Client: The target is a Tir chaperone family protein from Verrucomicrobiota.

Target sequence: MSISILKGLLSAFGKQIGLGNLEPDSDGYCCLAVDEKLIVHVKYDADKESLIFLSKIGEMPAGYLNVYKKLLVVNGNSEETYNGVFAKAVDSNEITFAVQNPIDKLDYPRFEDTLKNFINTVEKWMQQLPELGRDFGDEDMDESSNESDLGDVGEMPFMRV

Starting binder: SLSEEEKKEKVSKAKKIAAEEIKEYGIDNEEFSESVIKATEELVKEYLEKNPDKSKLFIPLGDAVFDLSLKYGIPGFKVGFMNSLLQKISKELN

Here is the predicted structure of the unmutated complex.
């Protein structure tokens, strides 16, 4: 039932943008290429009855603790991310961004708006992620010295556990 | 669970699917073709060994095909190619 909702939404979207037969597979998965800029993974989660948009933002750059701090701040601001979440892939240094919406809340206009906002957010952060890694000295006293000032383990925040 | 022979057969079929889809979509670039087939082989092998959620195969495969299309200047384009490849691989792995 709920995969048929996704099928209807993707079919309408494909016709709107001239792609024709845009369909999910039997597991509720589809991908969308956006003008040689990025790929959007579209997945239906049957357990949560939710539609997921997911894209790779990039690899974790140098200065990873500062990057994590800034992404955590952004994750806390749902309006900036349109209720999306940045995450690190479990088995790699890949940074991802994902948005999840209950499928029963999505008509076509809302689907289209959610997808547009998702794409714009991903494009923004694909450009900004490397800059976060290069920006070691912009904060006065909290940035790299916070790694040693925390008193924990400054170099390995997630890999030790 | 699948035997090693069954895994080899599924990997071989997945590689064949990739080669056939590249040809069907008229993609005439040898390095792109070889790279997509290699990525398909590696990712399907990893999937069959670890037996994870199919999204852990399809997301990195879609990313790899897209990145390769950018690298080799394939119009990139034909969303139908990526989805057709992934749908046929999904069917083979069911």
């Amino acid at each position: 039932m709920s995969i048929s909702i996704l099928k209807g939404l993707l079919s309408a979207f494909g016709k709107q943008i001239g792609l024709g037969n845009l369909e999910p597979d039997s597991d509720g998965y589809c991908c969308l290429a956006v003008d040689e800029k990025l790929i959007v993974h579209v997945k239906y989660d049957a357990d949560k009855e939710s539609l997921i948009f997911l894209s790779k933002i990039g690899e974790m750059p140098a200065g990873y603790l500062n990057v994590y701090k800034k992404l955590l701040v952004v994750n806390g601001n749902s309006e900036e991310t349109y209720n999306g979440v940045f995450a690190k892939a479990v088995d790699s240094n890949e940074i991802t961004f994902a948005v999840q919406n209950p499928i029963d809340k999505l008509d076509y206009p809302r689907f289209e708006d959610t997808l547009k906002n998702f794409i714009n957010t991903v494009e923004k952060w694909m450009q900004q992620l490397p800059e976060l890694g290069r920006d070691f000295g912009d904060e006065d006293m909290d940035e790299s010295s916070n790694e040693s000032d925390l008193g924990d383990v400054g170099e390995m925040p997630f890999m030790r556990v | 669970s699948l035997s090693e022979e069954e895994k080899k057969e599924k990997v071989s079929k997945a590689k064949k699917i990739a080669a056939e889809e590249i040809k069907e979509y008229g993609i005439d670039n040898e390095e792109f073709s070889e790279s997509v087939i290699k990525a398909t082989e590696e990712l399907v092998k990893e999937y069959l060994e670890k037996n994870p959620d199919k999204s852990k195969l399809f997301i990195p495969l879609g990313d790899a095909v897209f990145d390769l299309s950018l690298k080799y200047g394939i119009p990139g384009f034909k969303v139908g190619f990526m989805n057709s490849l992934l749908q046929k691989i999904s069917k083979e792995l069911n």

Consultant: Every structure and binding outcome here is computed, and none is measured.

Client: If the starting binder acquires Leu86Phe, which way does binding move?

Consultant: Sharply downward, the prediction says. Leu86, in helix 4, rests against target Tyr29, and the mutant has no reliable pose. The rigid ring may be too bulky there. The starting design remains the incumbent.

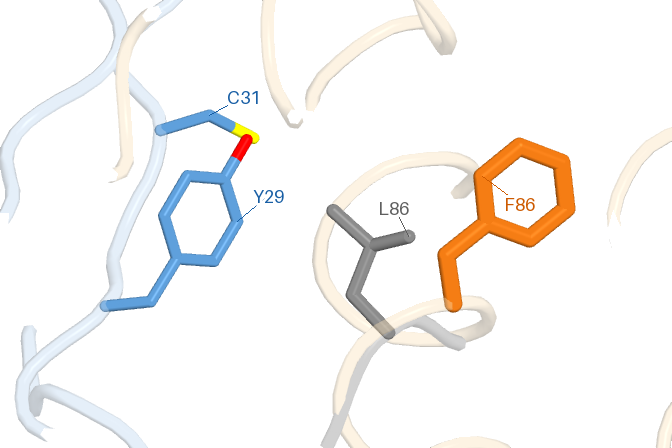
Leu86Phe overlaid on the earlier pose near target Tyr29 and Cys31, with the old side chain gray, the new one orange and target residues blue. Dashes in these pictures mark polar contacts in a single prediction; the text follows the consensus of the predictions, so the two can differ.

Client: How does Phe66Ile bind compared with the incumbent?

Consultant: More weakly, as modelled, so Phe stays. From helix 3, its ring lies across target Glu36, Lys37, Leu38 and Ile39. Ile yields no convincing pose, perhaps because a smaller, branched side chain cannot cover that stretch.

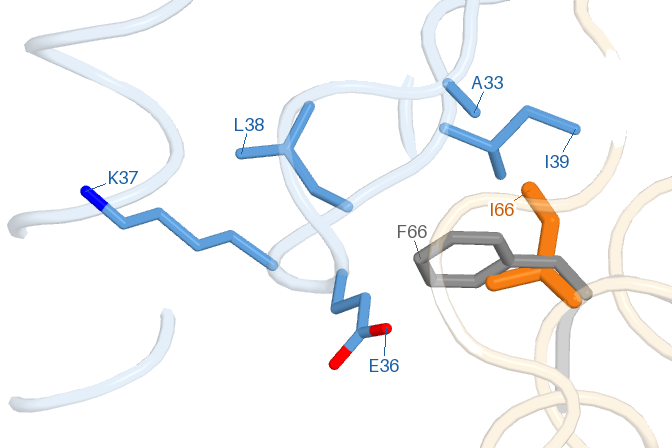
Phe66Ile overlaid on the earlier pose, with target Ala33 and Glu36 through Ile39.

Client: Does binding drop with Phe66Leu?

Consultant: Yes, predicted binding drops steeply, and Phe stays. Leu is also hydrophobic, yet it too leaves the pose uncertain. The target's Glu36 to Ile39 stretch seems to need a broad, flat face.

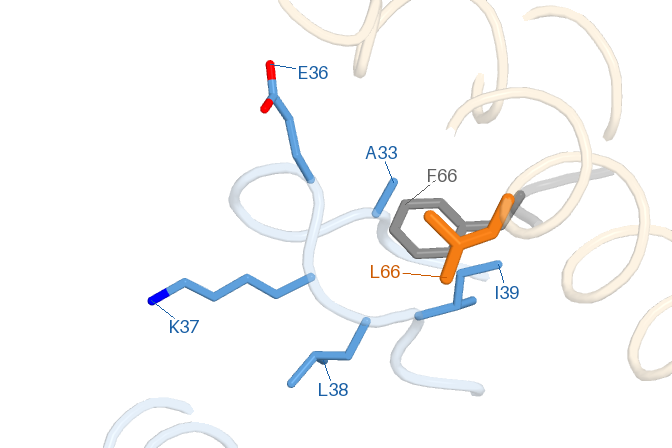
Phe66Leu beside target Ala33 and Glu36 through Ile39.

Client: Suppose we add Gly62Ala. Where does binding go?

Consultant: Upward, in the prediction, making this the incumbent. Gly62, in helix 3, grazes target Ile39 and His41, while Ala grazes Tyr29 and His41. Binder Asp53 also gains a salt bridge to target Lys43. The methyl group's light contacts explain little, but Ala may steady the helix, as it often does in place of Gly.

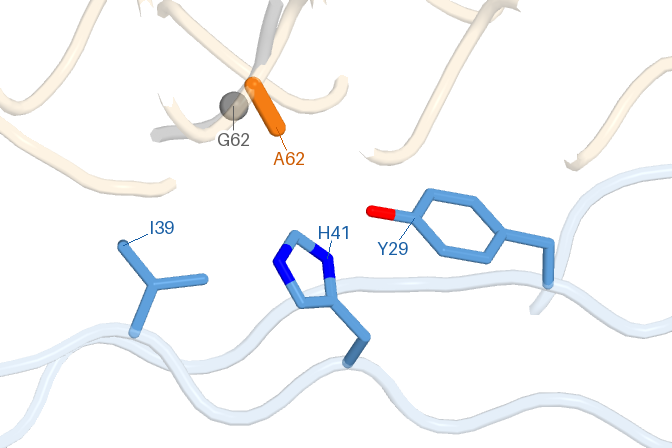
Gly62Ala among target Tyr29, Ile39 and His41.

Client: How does Ile59Thr compare?

Consultant: It is expected to bind more weakly, so we keep Ile. In helix 3, Ile59 touches target Tyr29 and His41, whereas Thr reaches only His41. A smaller, more polar side chain probably covers those rings less well.

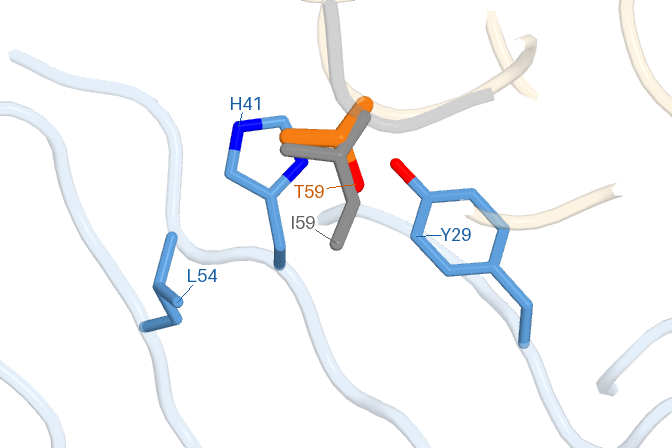
Ile59Thr with target Tyr29, His41 and Leu54.

Client: Does Val79Thr cost any binding?

Consultant: No, computed binding climbs, and this mutant becomes the incumbent. Val79, in helix 4, sits against target Leu32 and Ala33. Thr keeps Leu32, adds Leu19 and hydrogen bonds to the Ala33 backbone. Elsewhere, binder Phe66 gains target Ala33 and binder Asn83 gains target Cys30, though binder Lys54 loses its salt bridge to target Asp27. Thr likely helps by offering the target strand a hydroxyl while keeping Val's shape.

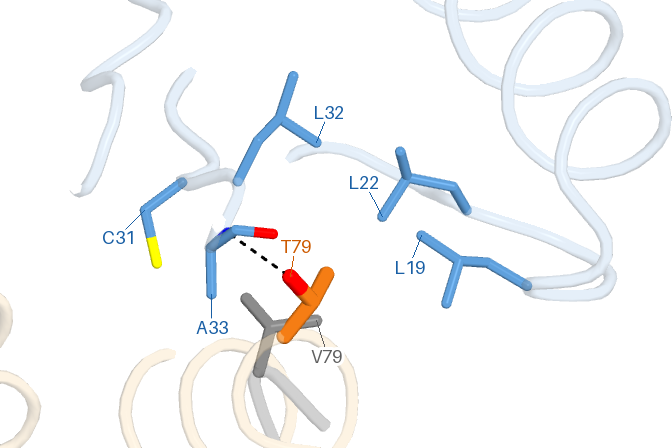
Val79Thr with target Leu19, Leu22, Cys31, Leu32 and Ala33.

Client: If the incumbent takes Leu70Ile, which way does binding move?

Consultant: Probably nowhere, by the prediction, so Leu stays. Both side chains lean from helix 3 onto target Glu36, a contact apparently indifferent to where the chain branches.

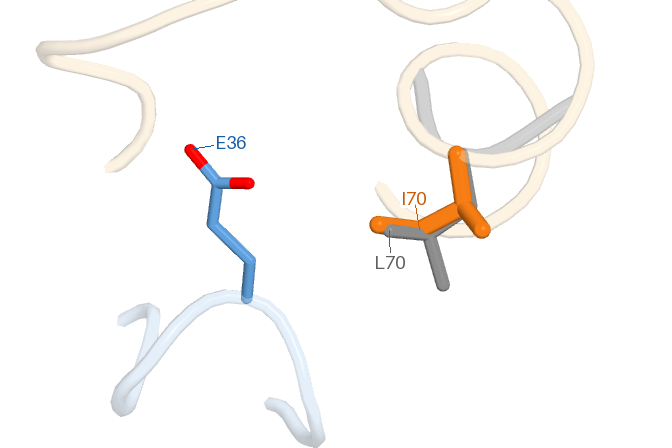
Leu70Ile next to target Glu36.

Client: Describe how Asp63Tyr binds.

Consultant: Far more weakly than the incumbent, as modelled, and we leave it out. Asp63, in helix 3, hydrogen bonds to target His41, despite lying near the like charge of target Glu94. Tyr removes that charge but gives no dependable pose. Its bulk or the loss of the short hydrogen-bonding group could be responsible.

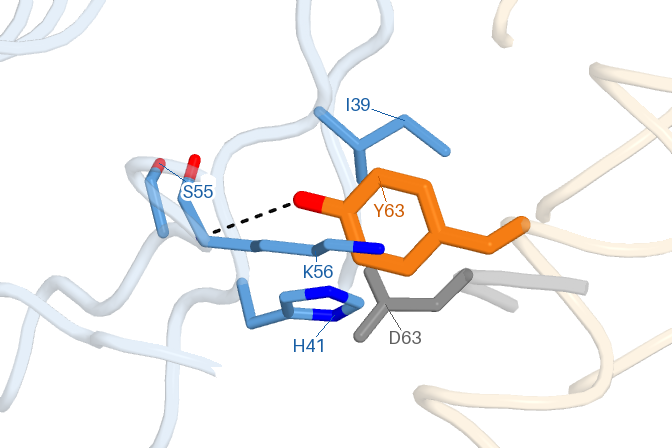
Asp63Tyr with target Ile39, His41, Ser55 and Lys56.

Client: Does binding fall with Phe77Asn?

Consultant: No, it is predicted to rise, and this is the new incumbent. Phe77, in a binder loop, has no lasting target contact, and Asn only brushes target Leu19. Binder Met82 gains contact with target Ala33. These small changes hardly explain the result, though Asn may suit the loop better.

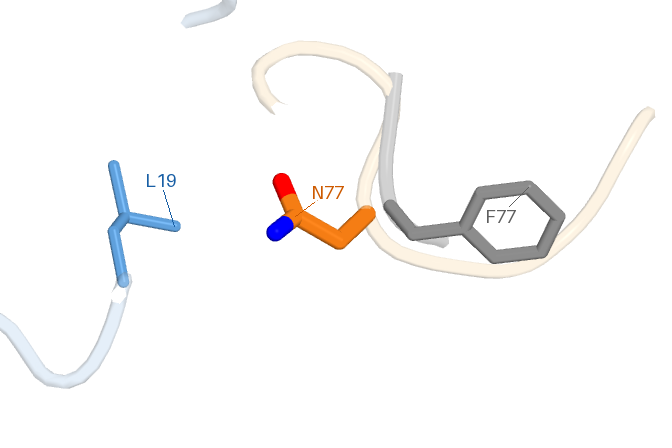
Phe77Asn near target Leu19.

Client: Where would Phe66Glu send binding?

Consultant: Far downward, by the computation, so Phe stays. The ring now covers target Ala33 as well as Glu36 through Ile39, and with Glu no trustworthy pose emerges. Like Ile and Leu, it lacks the aromatic face, and its charge may also repel target Glu36.

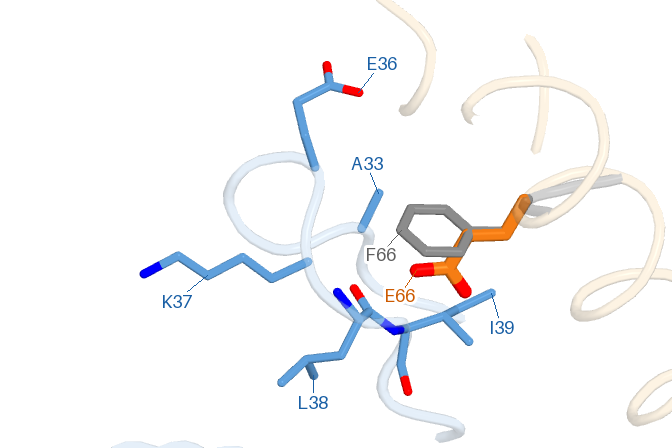
Phe66Glu overlaid on the earlier pose, with target Ala33 and Glu36 through Ile39.

Client: How does Asp67Asn bind beside the incumbent?

Consultant: About equally well in the prediction, so we keep Asp. Asp67, in helix 3, forms a salt bridge with target Lys56, while neutral Asn makes no steady contact. The bridge seems to contribute little, as is common for charge pairs exposed to water.

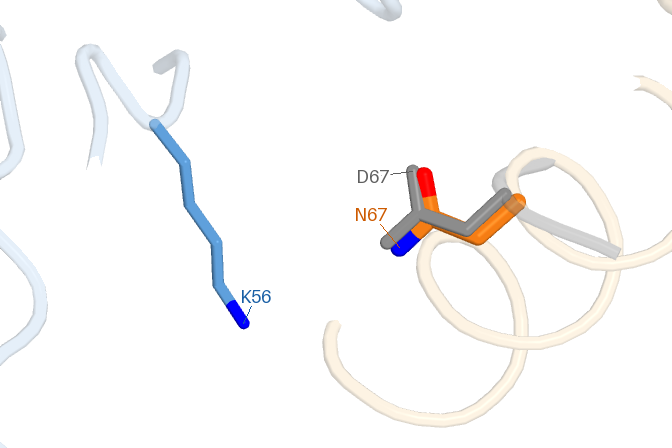
Asp67Asn near target Lys56.

Client: Does Ile59Met lower binding?

Consultant: No, modelled binding holds steady, and Ile stays. In the incumbent, Ile59 rests on target His41, and Met reaches Tyr29 too. The extra contact brings no evident gain, but another sizeable nonpolar side chain appears to serve.

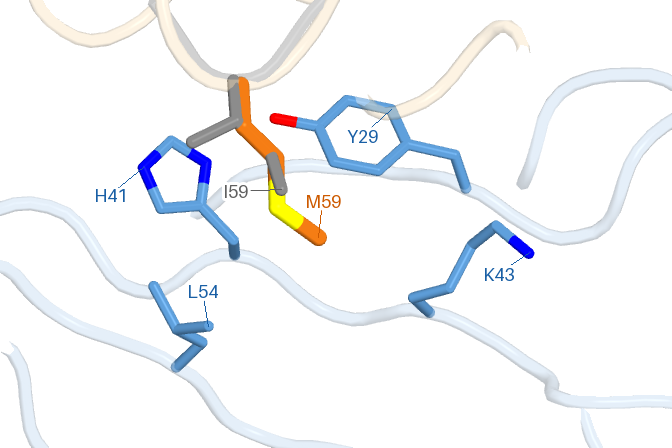
Ile59Met with target Tyr29, His41, Lys43 and Leu54.

Client: And if the replacement is Ile59Ala, which way does binding go?

Consultant: Steeply downward, the prediction says, so Ile stays again. Ala scarcely reaches target His41, and the binder shifts. Binder Ser55 moves from target Lys43 to His41, and binder Lys54 meets target Tyr29 and forms a salt bridge with Asp25. Binder Ala62 loses target Cys31, and binder Asp63 loses its hydrogen bond to His41. Taken with Thr and Met, this suggests that nonpolar bulk at 59 holds helix 3 in place.

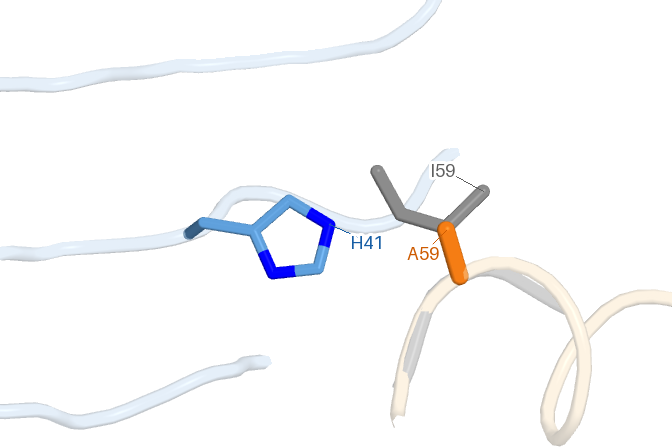
Ile59Ala at target His41, with the old binder overlaid on the new pose.

Client: How does Gln87Arg compare?

Consultant: Its expected binding matches the incumbent's, so Gln stays. From helix 4, Gln87 hydrogen bonds to the backbone of target Glu23 and touches Asp25. Arg does both and adds packing against Glu23 and Pro24, while binder Met82 loses target Ala33. Positive charge beside this acidic loop brings no apparent benefit.

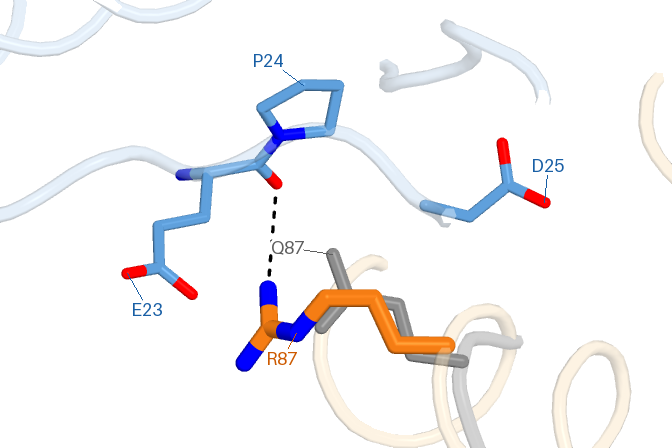
Gln87Arg along target Glu23, Pro24 and Asp25.

Client: Does binding drop with Leu86Asp?

Consultant: No, it is predicted to hold, and we keep Leu. Asp still touches target Tyr29 and adds Asp25, despite their like charges. Binder Lys54 gains contact with target Asp27, and binder Met82 loses target Ala33. Given the Phe mutant, size may matter more than hydrophobicity at 86.

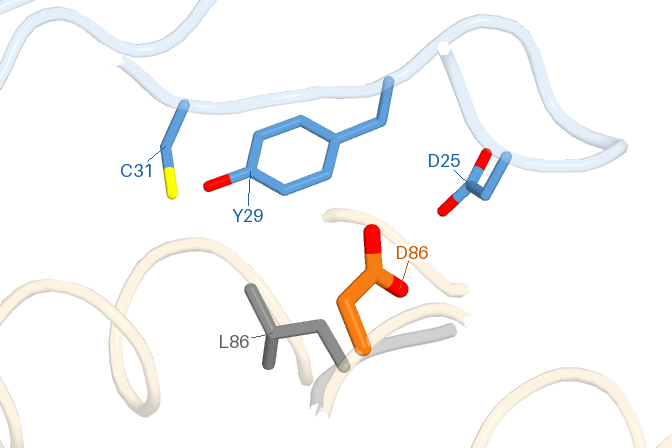
Leu86Asp with target Asp25, Tyr29 and Cys31.

Client: Suppose the incumbent acquires Leu70Met. Where does binding move?

Consultant: It stays flat in the computation, so Leu remains. Met lies against target Glu36 just as Leu and Ile do, suggesting little preference among nonpolar side chains of this size.

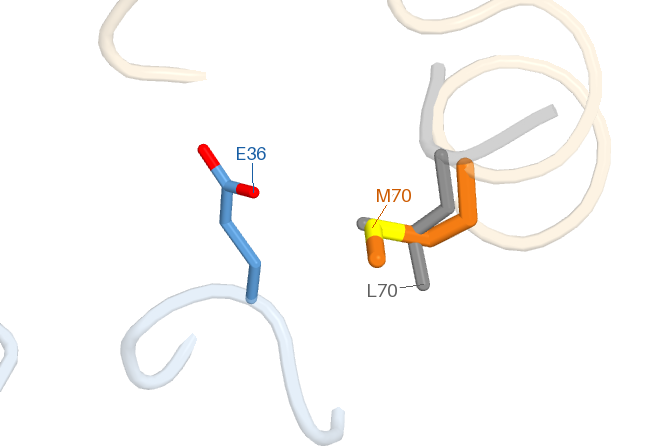
Leu70Met next to target Glu36.

Client: Describe how Lys78His binds.

Consultant: Much as the incumbent does, as modelled, so Lys stays. In helix 4, Lys78 only skims target Ala33 and Glu36. His skims Ala33 alone, and binder Met82 loses its contact there. Position 78 probably bears little of the load.

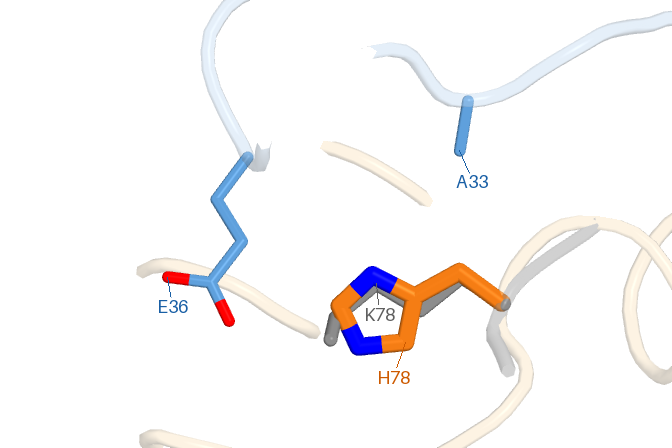
Lys78His near target Ala33 and Glu36.

Client: Which design is best overall?

Consultant: The one carrying Gly62Ala + Phe77Asn + Val79Thr. It is predicted to bind far better than the starting design, with a confidently modelled interface.

Its sequence: SLSEEEKKEKVSKAKKIAAEEIKEYGIDNEEFSESVIKATEELVKEYLEKNPDKSKLFIPLADAVFDLSLKYGIPGNKTGFMNSLLQKISKELN

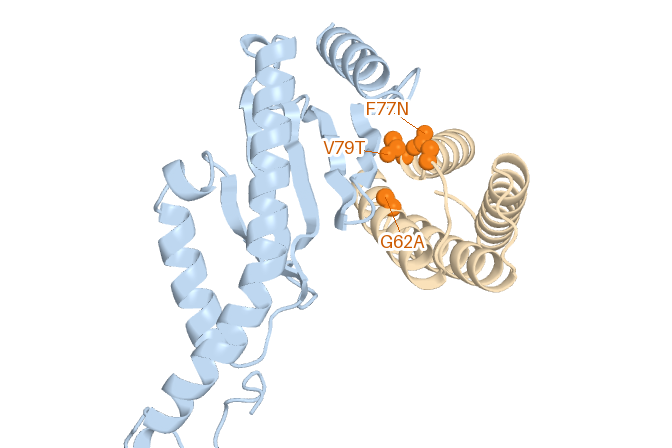
The final complex, with the target pale blue, the binder pale orange and the side chains that differ from the start as orange spheres.

Client: What does this target want from a binder?

Consultant: The predictions favor two helices laid against its strands. Helix 3 needs the aromatic Phe66 over target Ala33 and Glu36 through Ile39, and a sizeable nonpolar residue, Ile or Met, at 59 against target His41. Asp63 hydrogen bonds to that histidine and is worth keeping, though only Tyr is compared with it. Ala is preferred to Gly at 62.

In helix 4, they favor Thr79, which combines nonpolar packing with a hydrogen bond to the target backbone, and in the preceding loop, Asn over Phe at 77. Binder Phe58 on target Tyr29, Met82 on target Cys31, Ala33 and Ile39, and the hydrogen bonds of binder Asn83 and Ser90 also line the interface, but their importance is untested. Positions 67, 70, 78 and 87 tolerate the replacements tried.

The predictions argue against Ile, Leu or Glu at 66, small side chains at 59, and aromatic bulk at 63 or 86.